User: The target is an Hpt domain-containing protein from Emcibacter: MHHNSKKLDTDQLEQMLGGVNKTQVAPIVEELFRDFSERRAILAAAIQDRDYKSCRIQAHSLKSLSQTFGFEALNQLARKLEEACRNNDDRDIEQIAQGVFDLMGASKEALTLYLAEKGR

The starting binder is a nanobody: QVQLAETGGGLVQPGGARTLSCAASESIRSFSSMGWYRQAPGKPRELVAEIFPMDVTIYGDSLKGRFTISRDNAANTVNLQMNNLAPEDTALYYCNARLSTLVGSRDYWGQGTQVTVSS

Folding the sequences together gives this model.
Amino acid sequence: MHHNSKKLDTDQLEQMLGGVNKTQVAPIVEELFRDFSERRAILAAAIQDRDYKSCRIQAHSLKSLSQTFGFEALNQLARKLEEACRNNDDRDIEQIAQGVFDLMGASKEALTLYLAEKGR
Amino acid sequence: QVQLAETGGGLVQPGGARTLSCAASESIRSFSSMGWYRQAPGKPRELVAEIFPMDVTIYGDSLKGRFTISRDNAANTVNLQMNNLAPEDTALYYCNARLSTLVGSRDYWGQGTQVTVSS
Repeated sequence: MHHNSKKLDTDQLEQMLGGVNKTQVAPIVEELFRDFSERRAILAAAIQDRDYKSCRIQAHSLKSLSQTFGFEALNQLARKLEEACRNNDDRDIEQIAQGVFDLMGASKEALTLYLAEKGR
Repeated sequence: QVQLAETGGGLVQPGGARTLSCAASESIRSFSSMGWYRQAPGKPRELVAEIFPMDVTIYGDSLKGRFTISRDNAANTVNLQMNNLAPEDTALYYCNARLSTLVGSRDYWGQGTQVTVSS
């Protein structure tokens, strides 16, 4: 049995966007991307400084945002980052955070491509 | 300088199975992700599977659950198990490793291994 994680769960995304005016989608996405950029910077600094309390806070936020927008793979990895930070597992934290940075980029790309395809 | 070497390609009958293996010159734990891509003649390269730390995995949309990516830390390889192969799976399969840093990301690619599904 294998697990299939998605960069973007489009059913979840469409459920979140249900009732949102077409003209409001772009501002929502722009705010998300700004938030991702800010959190990436804070997370990177926290890892560099071995500030695992700050890292845990960022991972928790990314977990919640990922759930809301349907970034299934990012959500799963953010959960593992939060747990590693809680346990002060230095080696695991750095490795997982590198994957989180990759998935943040990939998730933004997947969202951008999906919305372009749908004319939204 | 990262080097990736794919093995396991070749000719396979429809319905058959095959395992591809990607050996890395660096510890596979050092990358933000590793994965498999494929390219058939005249088509763009497409994602087959990616594996992230803690075995978070992503698969391409067209695989219908037939492929499994896994990590073998002891062998320092990332493997792709392919089942129920069909002619449309014929392609050059590439291993990829990505290193993400504060300033950007860098992709490393293997030379590719050919998988050919015949009738």

How does it sit on the target?

Model: Every structure and binding verdict here comes from computation, with no measurement behind it. Numbering is sequential along each chain, without an antibody scheme.

The binder's CDR2 supplies much of the interface. Phe52, Pro53, Met54 and Val56 rest against the target's helices, around Ala73, Lys80, Gln95, Ile96 and Leu103. Thr57, Ile58 and Tyr59 follow the target's N-terminal tail, and Glu50 forms a salt bridge with target Lys7. CDR1 meets target Gln95 and Gln98. In CDR3, Arg98 pairs with target Asp102, and Leu102 touches target Ala44.

User: What happens with the binder mutations Ser30 to Arg, Ser32 to Thr, Phe52 to Arg and Arg98 to His?

Model: Computed binding goes down, and no reliable pose emerges. Phe52's packing against target Leu103 and Arg98's salt bridge are plausible losses, but the four effects cannot be separated. The starting design stays.

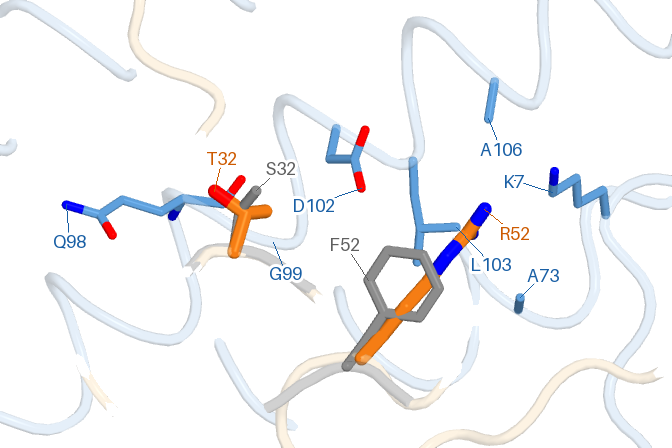
Phe52 to Arg and Ser32 to Thr on the earlier pose, with old side chains gray, new ones orange, and target residues including Gln98, Asp102 and Leu103 blue. Each close-up shows one of several predicted models, with close polar atoms joined by dashes; only those that persist from model to model count as bonds in the text.

User: And Ser30 to Arg with Tyr59 to His?

Model: This is a better predicted binder, and both mutations carry forward. Tyr59 only leans on target Asn4, whereas His59 also hydrogen-bonds to it. Ser30 grazes target Gln98, and Arg30 finds no lasting partner. The histidine looks the likelier contributor, though it is not tested alone.

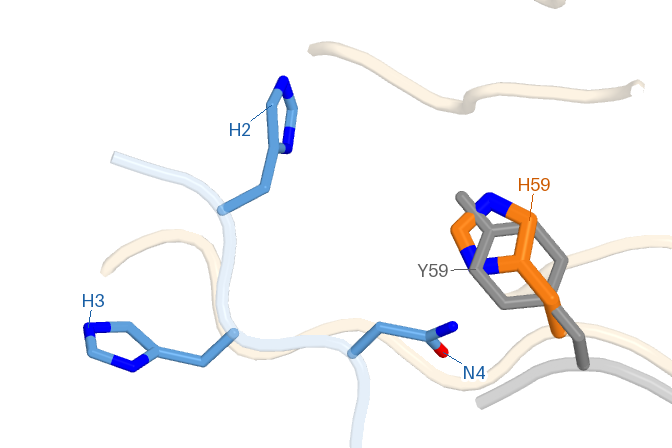
Tyr59 to His beside target His2, His3 and Asn4.

User: What does Val56 to His do?

Model: It is predicted to be very damaging and is dropped. Val56 sits against target Gln76 and Leu77, while the variant cannot be placed with confidence. A larger, polar ring probably fits badly on this helix surface.

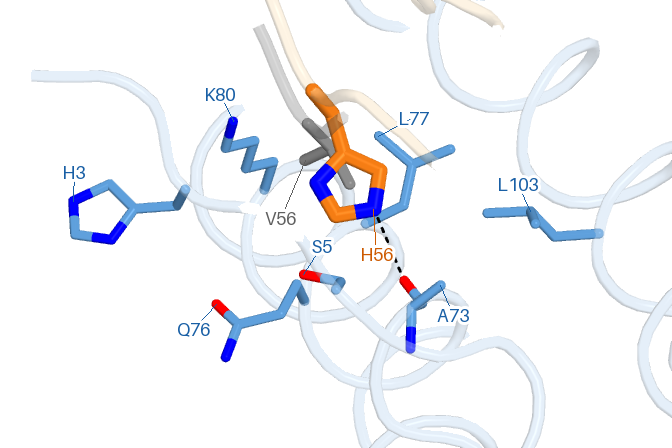
Val56 to His near target Ala73, Gln76, Leu77 and Lys80.

User: How about Met54 to Gly?

Model: It is predicted to be tolerated, with essentially no change, so Met54 stays. Methionine lies against target Lys80 and Ile96, whereas glycine only brushes target His3 and Lys80. That packing apparently adds little overall.

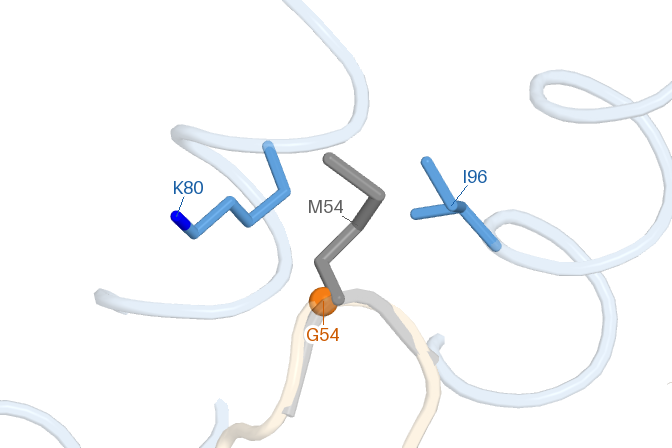
Met54 to Gly beside target Lys80 and Ile96.

User: What about Ser32 to Thr by itself?

Model: Computed binding goes up sharply, making this the best design so far. Both residues contact target Gln98, but threonine lacks serine's hydrogen bond to target Asp102. The binder's Phe31 gains a backbone hydrogen bond to target Gln95, while Ile58, His59 and Arg98 each give up a contact. The branched side chain may settle CDR1 against the helix, although the contacts do not explain so large a gain.

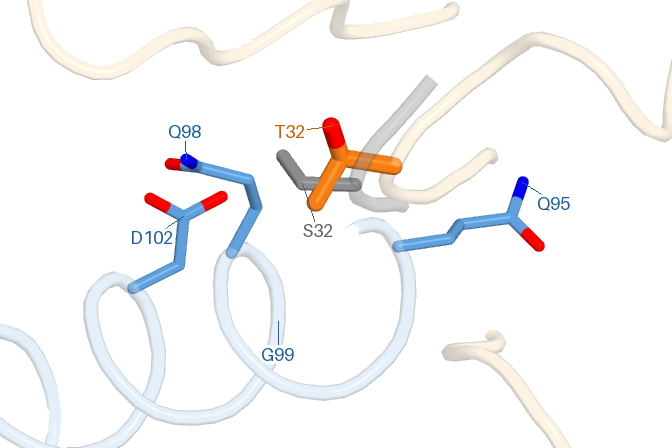
Ser32 to Thr near target Gln95, Gln98 and Asp102.

User: Suppose the step combines Arg29 to Gly, Arg30 to Val, Val56 to Ile and Ile58 to Leu.

Model: That variant is expected to be a much weaker binder and is set aside. Positions 29 and 30 keep their contacts with target Gln95. Ile56 trades target Ala73 for Lys80, Leu58 reaches target Lys6 as well as Lys7, and Leu102 leaves target Gln48. Reshaping CDR2 may shift the binder, but no single mutation can be blamed.

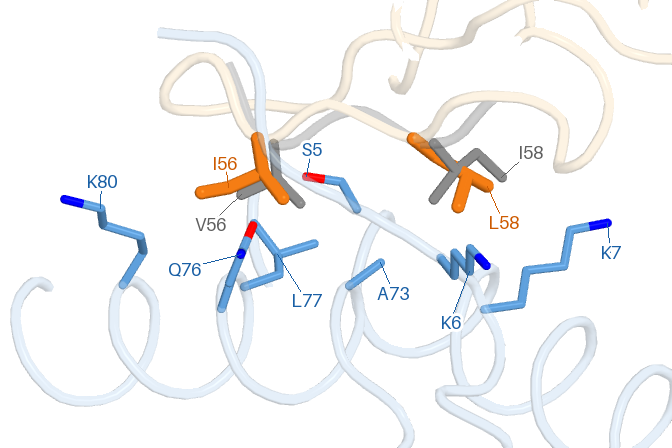
Val56 to Ile and Ile58 to Leu among target Lys6, Lys7, Gln76, Leu77 and Lys80.

User: And Ile58 to Val?

Model: This is predicted to be advantageous and is kept. Valine preserves the packing against target Lys7. His59 gains a backbone-to-backbone hydrogen bond with target Ser5, though Val56 loses touch with target Ala73. The shorter side chain may let the tail lie closer.

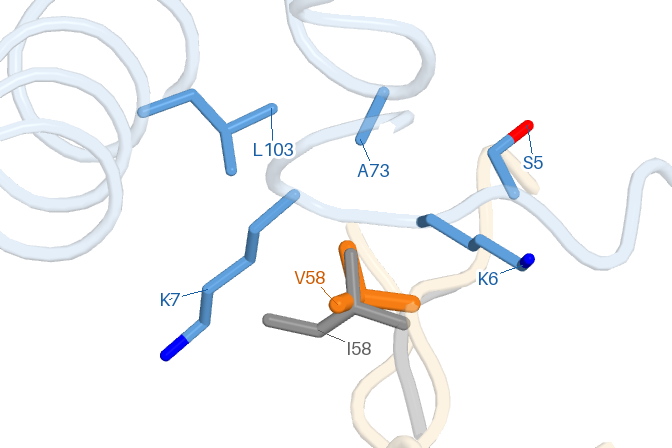
Ile58 to Val near target Ser5, Lys7 and Ala73.

User: How does Pro53 to Thr fare?

Model: It gives a poorer predicted binder, so proline stays. Both residues rest on target Gln95 and Ile96, leaving the drop unexplained by contacts. Proline's rigidity may help this particular version of the loop.

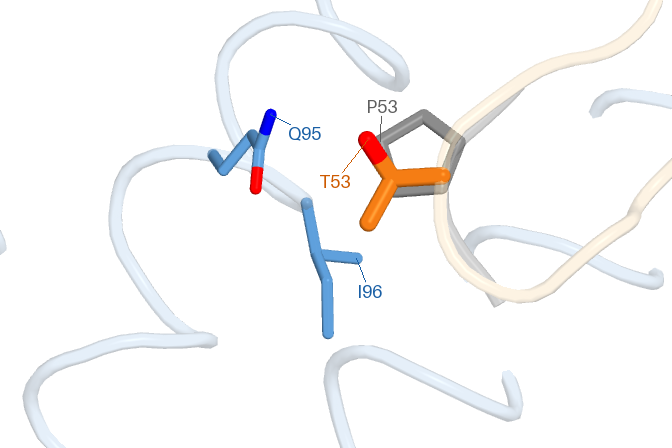
Pro53 to Thr beside target Gln95 and Ile96.

User: What comes of Asp55 to Pro with Val58 to Ala?

Model: Computed binding goes down steeply, with no dependable pose, and neither is kept. Beforehand, Asp55 touches target His2 and Val58 touches target Lys7. Proline restricts the backbone and alanine offers less surface, so either could loosen the hold on the tail.

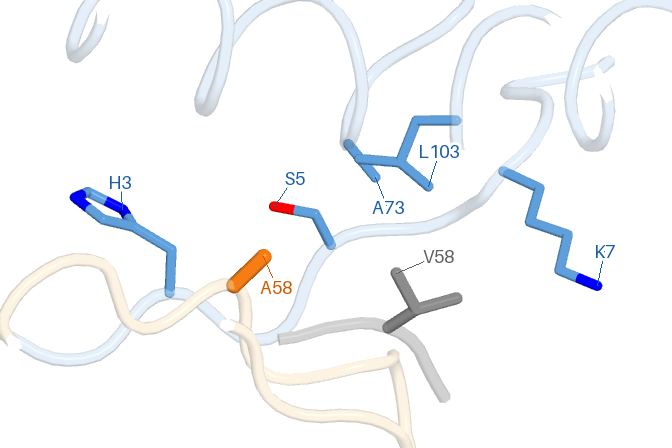
Val58 to Ala on the earlier pose, near target Ser5, Lys7 and Ala73.

User: And Phe52 to Leu?

Model: The result is a far poorer predicted binder, so Phe52 remains. Its ring spans target Leu77, Gly99 and Leu103, while leucine reaches only Leu103. A glycine leaves a hollow in a helix surface, which a broad aromatic ring probably fills better.

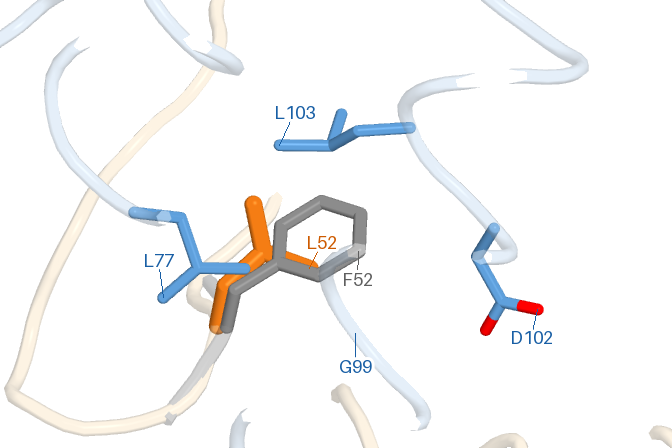
Phe52 to Leu against target Leu77, Gly99 and Leu103.

User: What about Thr32 to Arg with Leu102 to Thr?

Model: The pair is predicted to be highly damaging and is discarded, with no trustworthy pose to inspect. Arginine may be too long for Thr32's place against target Gln98. Threonine also offers less nonpolar surface where Leu102 meets target Gln48 and Phe101. Either could be responsible.

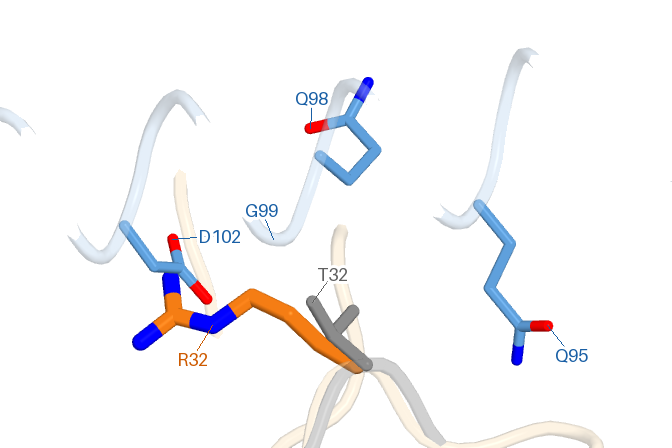
Thr32 to Arg on the earlier pose, near target Gln95, Gln98 and Asp102.

User: Take Pro53 to Thr, Met54 to Gly, Val58 to Ile and Leu102 to Phe together.

Model: This is expected to be a stronger binder and becomes the best design so far. Phe102 covers target Ala44, Ile47 and Gln48, a largely nonpolar patch suited to a ring, where leucine meets Gln48 and Phe101. Thr53 keeps target Gln95 and trades Ile96 for Asp92, Gly54 makes only glancing contacts, and Ile58 regains target Ala73.

Elsewhere, Arg29 forms a salt bridge with target Asp92, despite nearing the positive Arg91. Backbone bonding to target Gln95 passes from Arg29 and Phe31 to Thr32, and His59 loses its bond to target Ser5. Phe102 is a tempting explanation, but it is never isolated, and Thr53 may behave differently beside a flexible glycine.

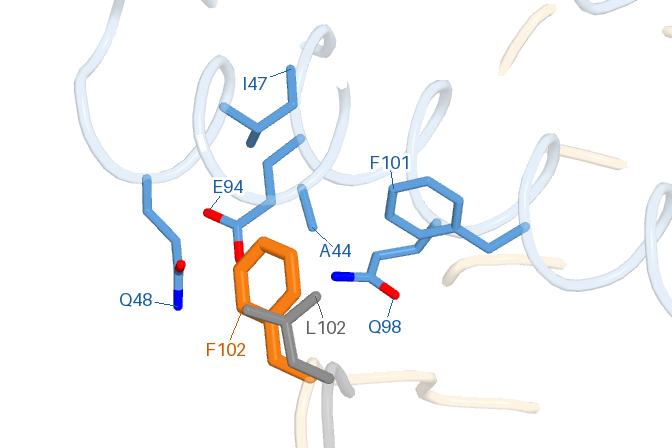
Leu102 to Phe near target Ala44, Ile47, Gln48 and Phe101.

User: What follows from Arg30 to Lys, Thr32 to Ile, Leu99 to Phe and Phe102 to Leu?

Model: Computed binding goes down a long way, and none is kept. Ile32 still touches target Gln98 but loses threonine's hydrogen bonds to Gln95. Leu102 makes no stable contact in place of the ring. Lys30 skims target Gln95 as before, while Phe99 loses that light touch. The losses at 32 and 102 seem the likeliest causes.

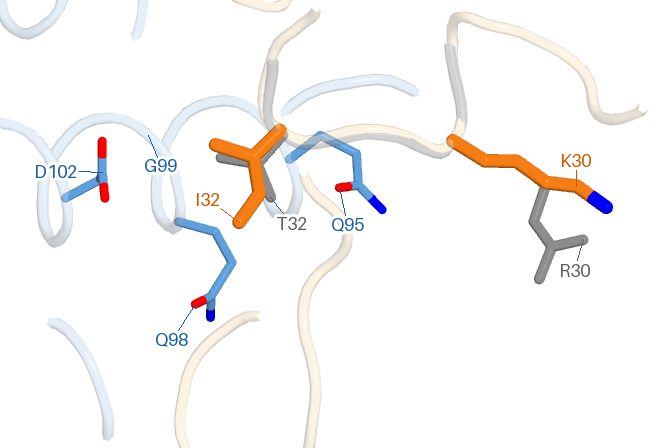
Thr32 to Ile and Arg30 to Lys near target Gln95 and Gln98.

User: And Leu99 to Lys with Thr101 to Ile?

Model: This is expected to be a weaker binder and is dropped. Lys99 loses a faint contact with target Gln95, and position 101 grazes target Gln98 either way. Phe102 slips off target Gln48, suggesting that these neighbours help position the ring.

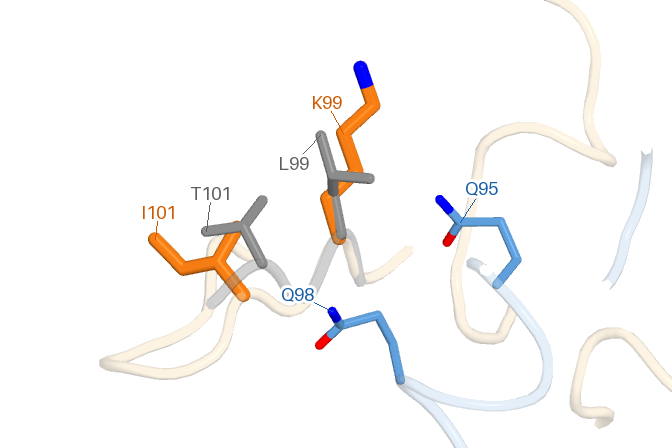
Thr101 to Ile and Leu99 to Lys near target Gln95 and Gln98.

User: How about Arg29 to Pro, Ile51 to Leu, Asp55 to Glu and Ile58 to Leu?

Model: Together they are predicted to be severely damaging, so the best design so far stands. Pro29 cannot make the salt bridge to target Asp92. Leu51 and Glu55 both lose target His2, and Glu55 also lacks the backbone bond to target His3. Leu58 trades target Ala73 for Lys6, and His59 stops packing against target Asn4. Even conservative swaps appear able, in combination, to unseat the tail.

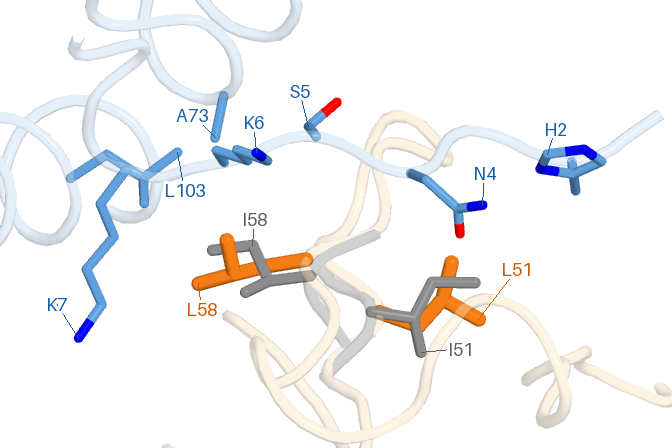
Ile58 to Leu and Ile51 to Leu near target His2, Lys6, Lys7 and Ala73.

User: What if the step is Phe52 to Leu, Gly54 to Ala, Val56 to His and Ser100 to Asp?

Model: That makes a much poorer predicted binder, without a convincing pose, and it is rejected. Leu52 and His56 each hurt alone in earlier steps, and both replace residues lying on target Leu77. Asp100 also puts a negative charge where serine hydrogen-bonds to target Asp102. Ala54's share is unknown.

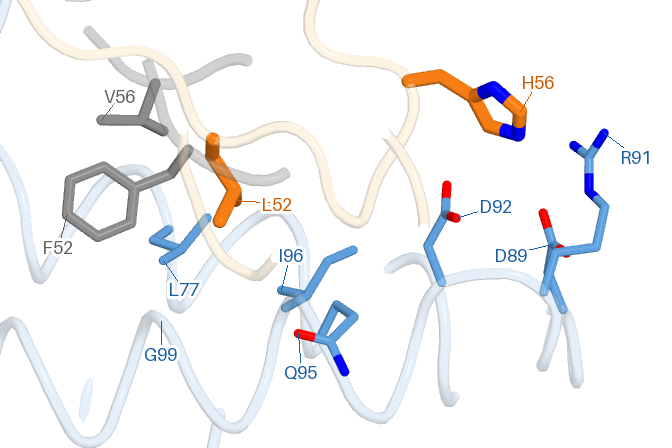
Val56 to His and Phe52 to Leu on the earlier pose, with target Leu77, Gln95, Ile96 and Gly99.

User: And Gly54 to Glu alone?

Model: Computed binding goes down heavily, so glycine stays. Glutamate adds packing against target Lys80 and Ile96 but brings its charge near target Asp92. Arg29 loses its salt bridge there, and Thr32 loses its hydrogen bonds to target Gln95. Since methionine and glycine fare alike earlier, charge is a likelier problem than size.

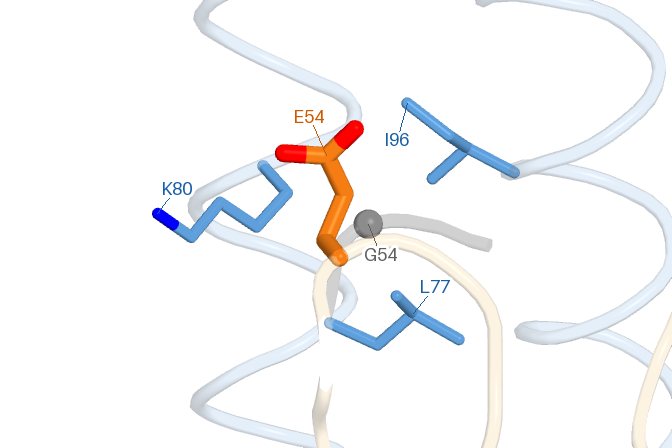
Gly54 to Glu beside target Leu77, Lys80 and Ile96.

User: What does Thr57 to His do?

Model: The variant is expected to be a far weaker binder and is not kept. Thr57 rests on target His2 and hydrogen-bonds to the backbone of His3, Asn4 and Ser5. Histidine holds only Ser5, and CDR1 loses its salt bridge and Thr32's hydrogen bonds. Threonine's compact, hydroxyl-bearing side chain probably pins the tail in a way the ring cannot.

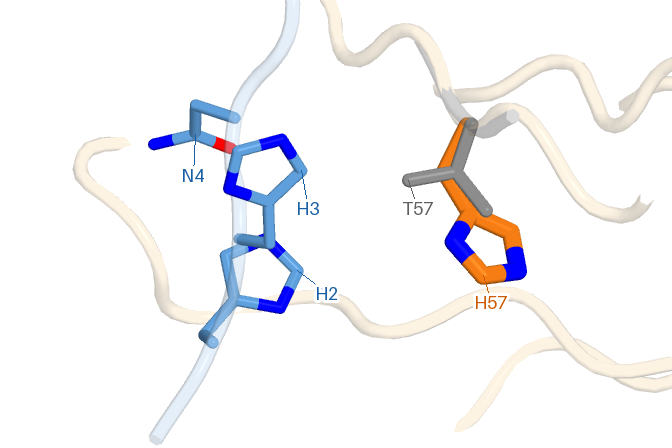
Thr57 to His beside target His2, His3 and Asn4.

User: What about Arg29 to Gln, His59 to Leu, Ser100 to Glu and Thr101 to Ile?

Model: The set is predicted to be strongly damaging and is dropped, with its pose uncertain. Gln29 lacks the charge to pair with target Asp92, Leu59's side chain cannot hydrogen-bond to target Asn4, and Glu100 may repel target Asp102. Thr101 has only a slight contact with target Gln98 to lose. The individual effects are unresolved.

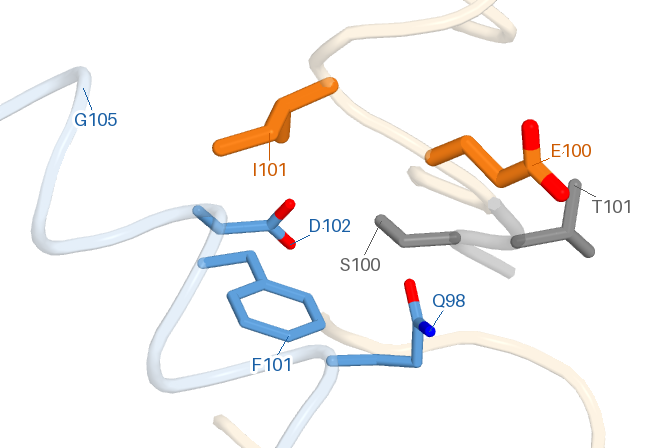
Ser100 to Glu and Thr101 to Ile on the earlier pose, near target Gln98, Phe101 and Asp102.

User: Which design is best overall?

Model: The one from the step that introduces Phe102: QVQLAETGGGLVQPGGARTLSCAASESIRRFTSMGWYRQAPGKPRELVAEIFTGDVTIHGDSLKGRFTISRDNAANTVNLQMNNLAPEDTALYYCNARLSTFVGSRDYWGQGTQVTVSS

It carries Ser30 to Arg, Ser32 to Thr, Pro53 to Thr, Met54 to Gly, Tyr59 to His and Leu102 to Phe, with position 58 back at isoleucine. It is a far better predicted binder than the start, with a confidently modelled interface.

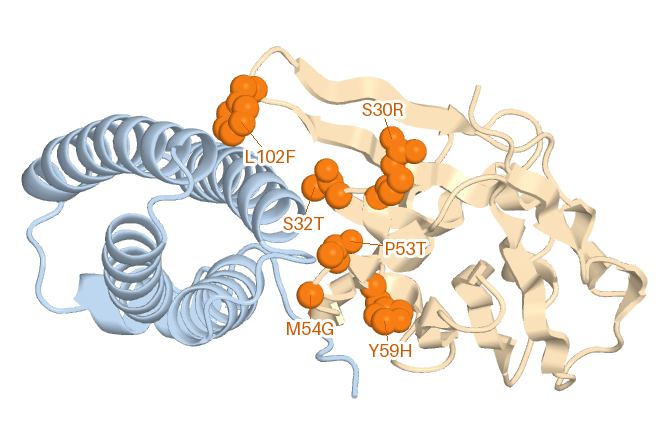
The whole final complex, with the target pale blue, the binder pale orange, and side chains that differ from the start as orange spheres.

User: So what does this target want from a binder?

Model: On the helices, the predictions favor an aromatic Phe52 over target Leu77, Gly99 and Leu103, a small nonpolar Val56 beside it, and Thr32 against target Gln95 and Gln98. Along the tail, they favor Thr57 for backbone hydrogen bonding and valine or isoleucine at 58 against target Lys7, with valine ahead in the direct comparison.

Support comes only from combined mutations for His59 at target Asn4, Phe102 on the target's Ala44 patch, Arg29 at target Asp92 and Ser100 at target Asp102.

The predictions disfavor histidine at binder positions 56 and 57, leucine at 52 and glutamate at 54. Less certainly, they argue against larger residues at 32, leucine at 58 and acidic residues at 100.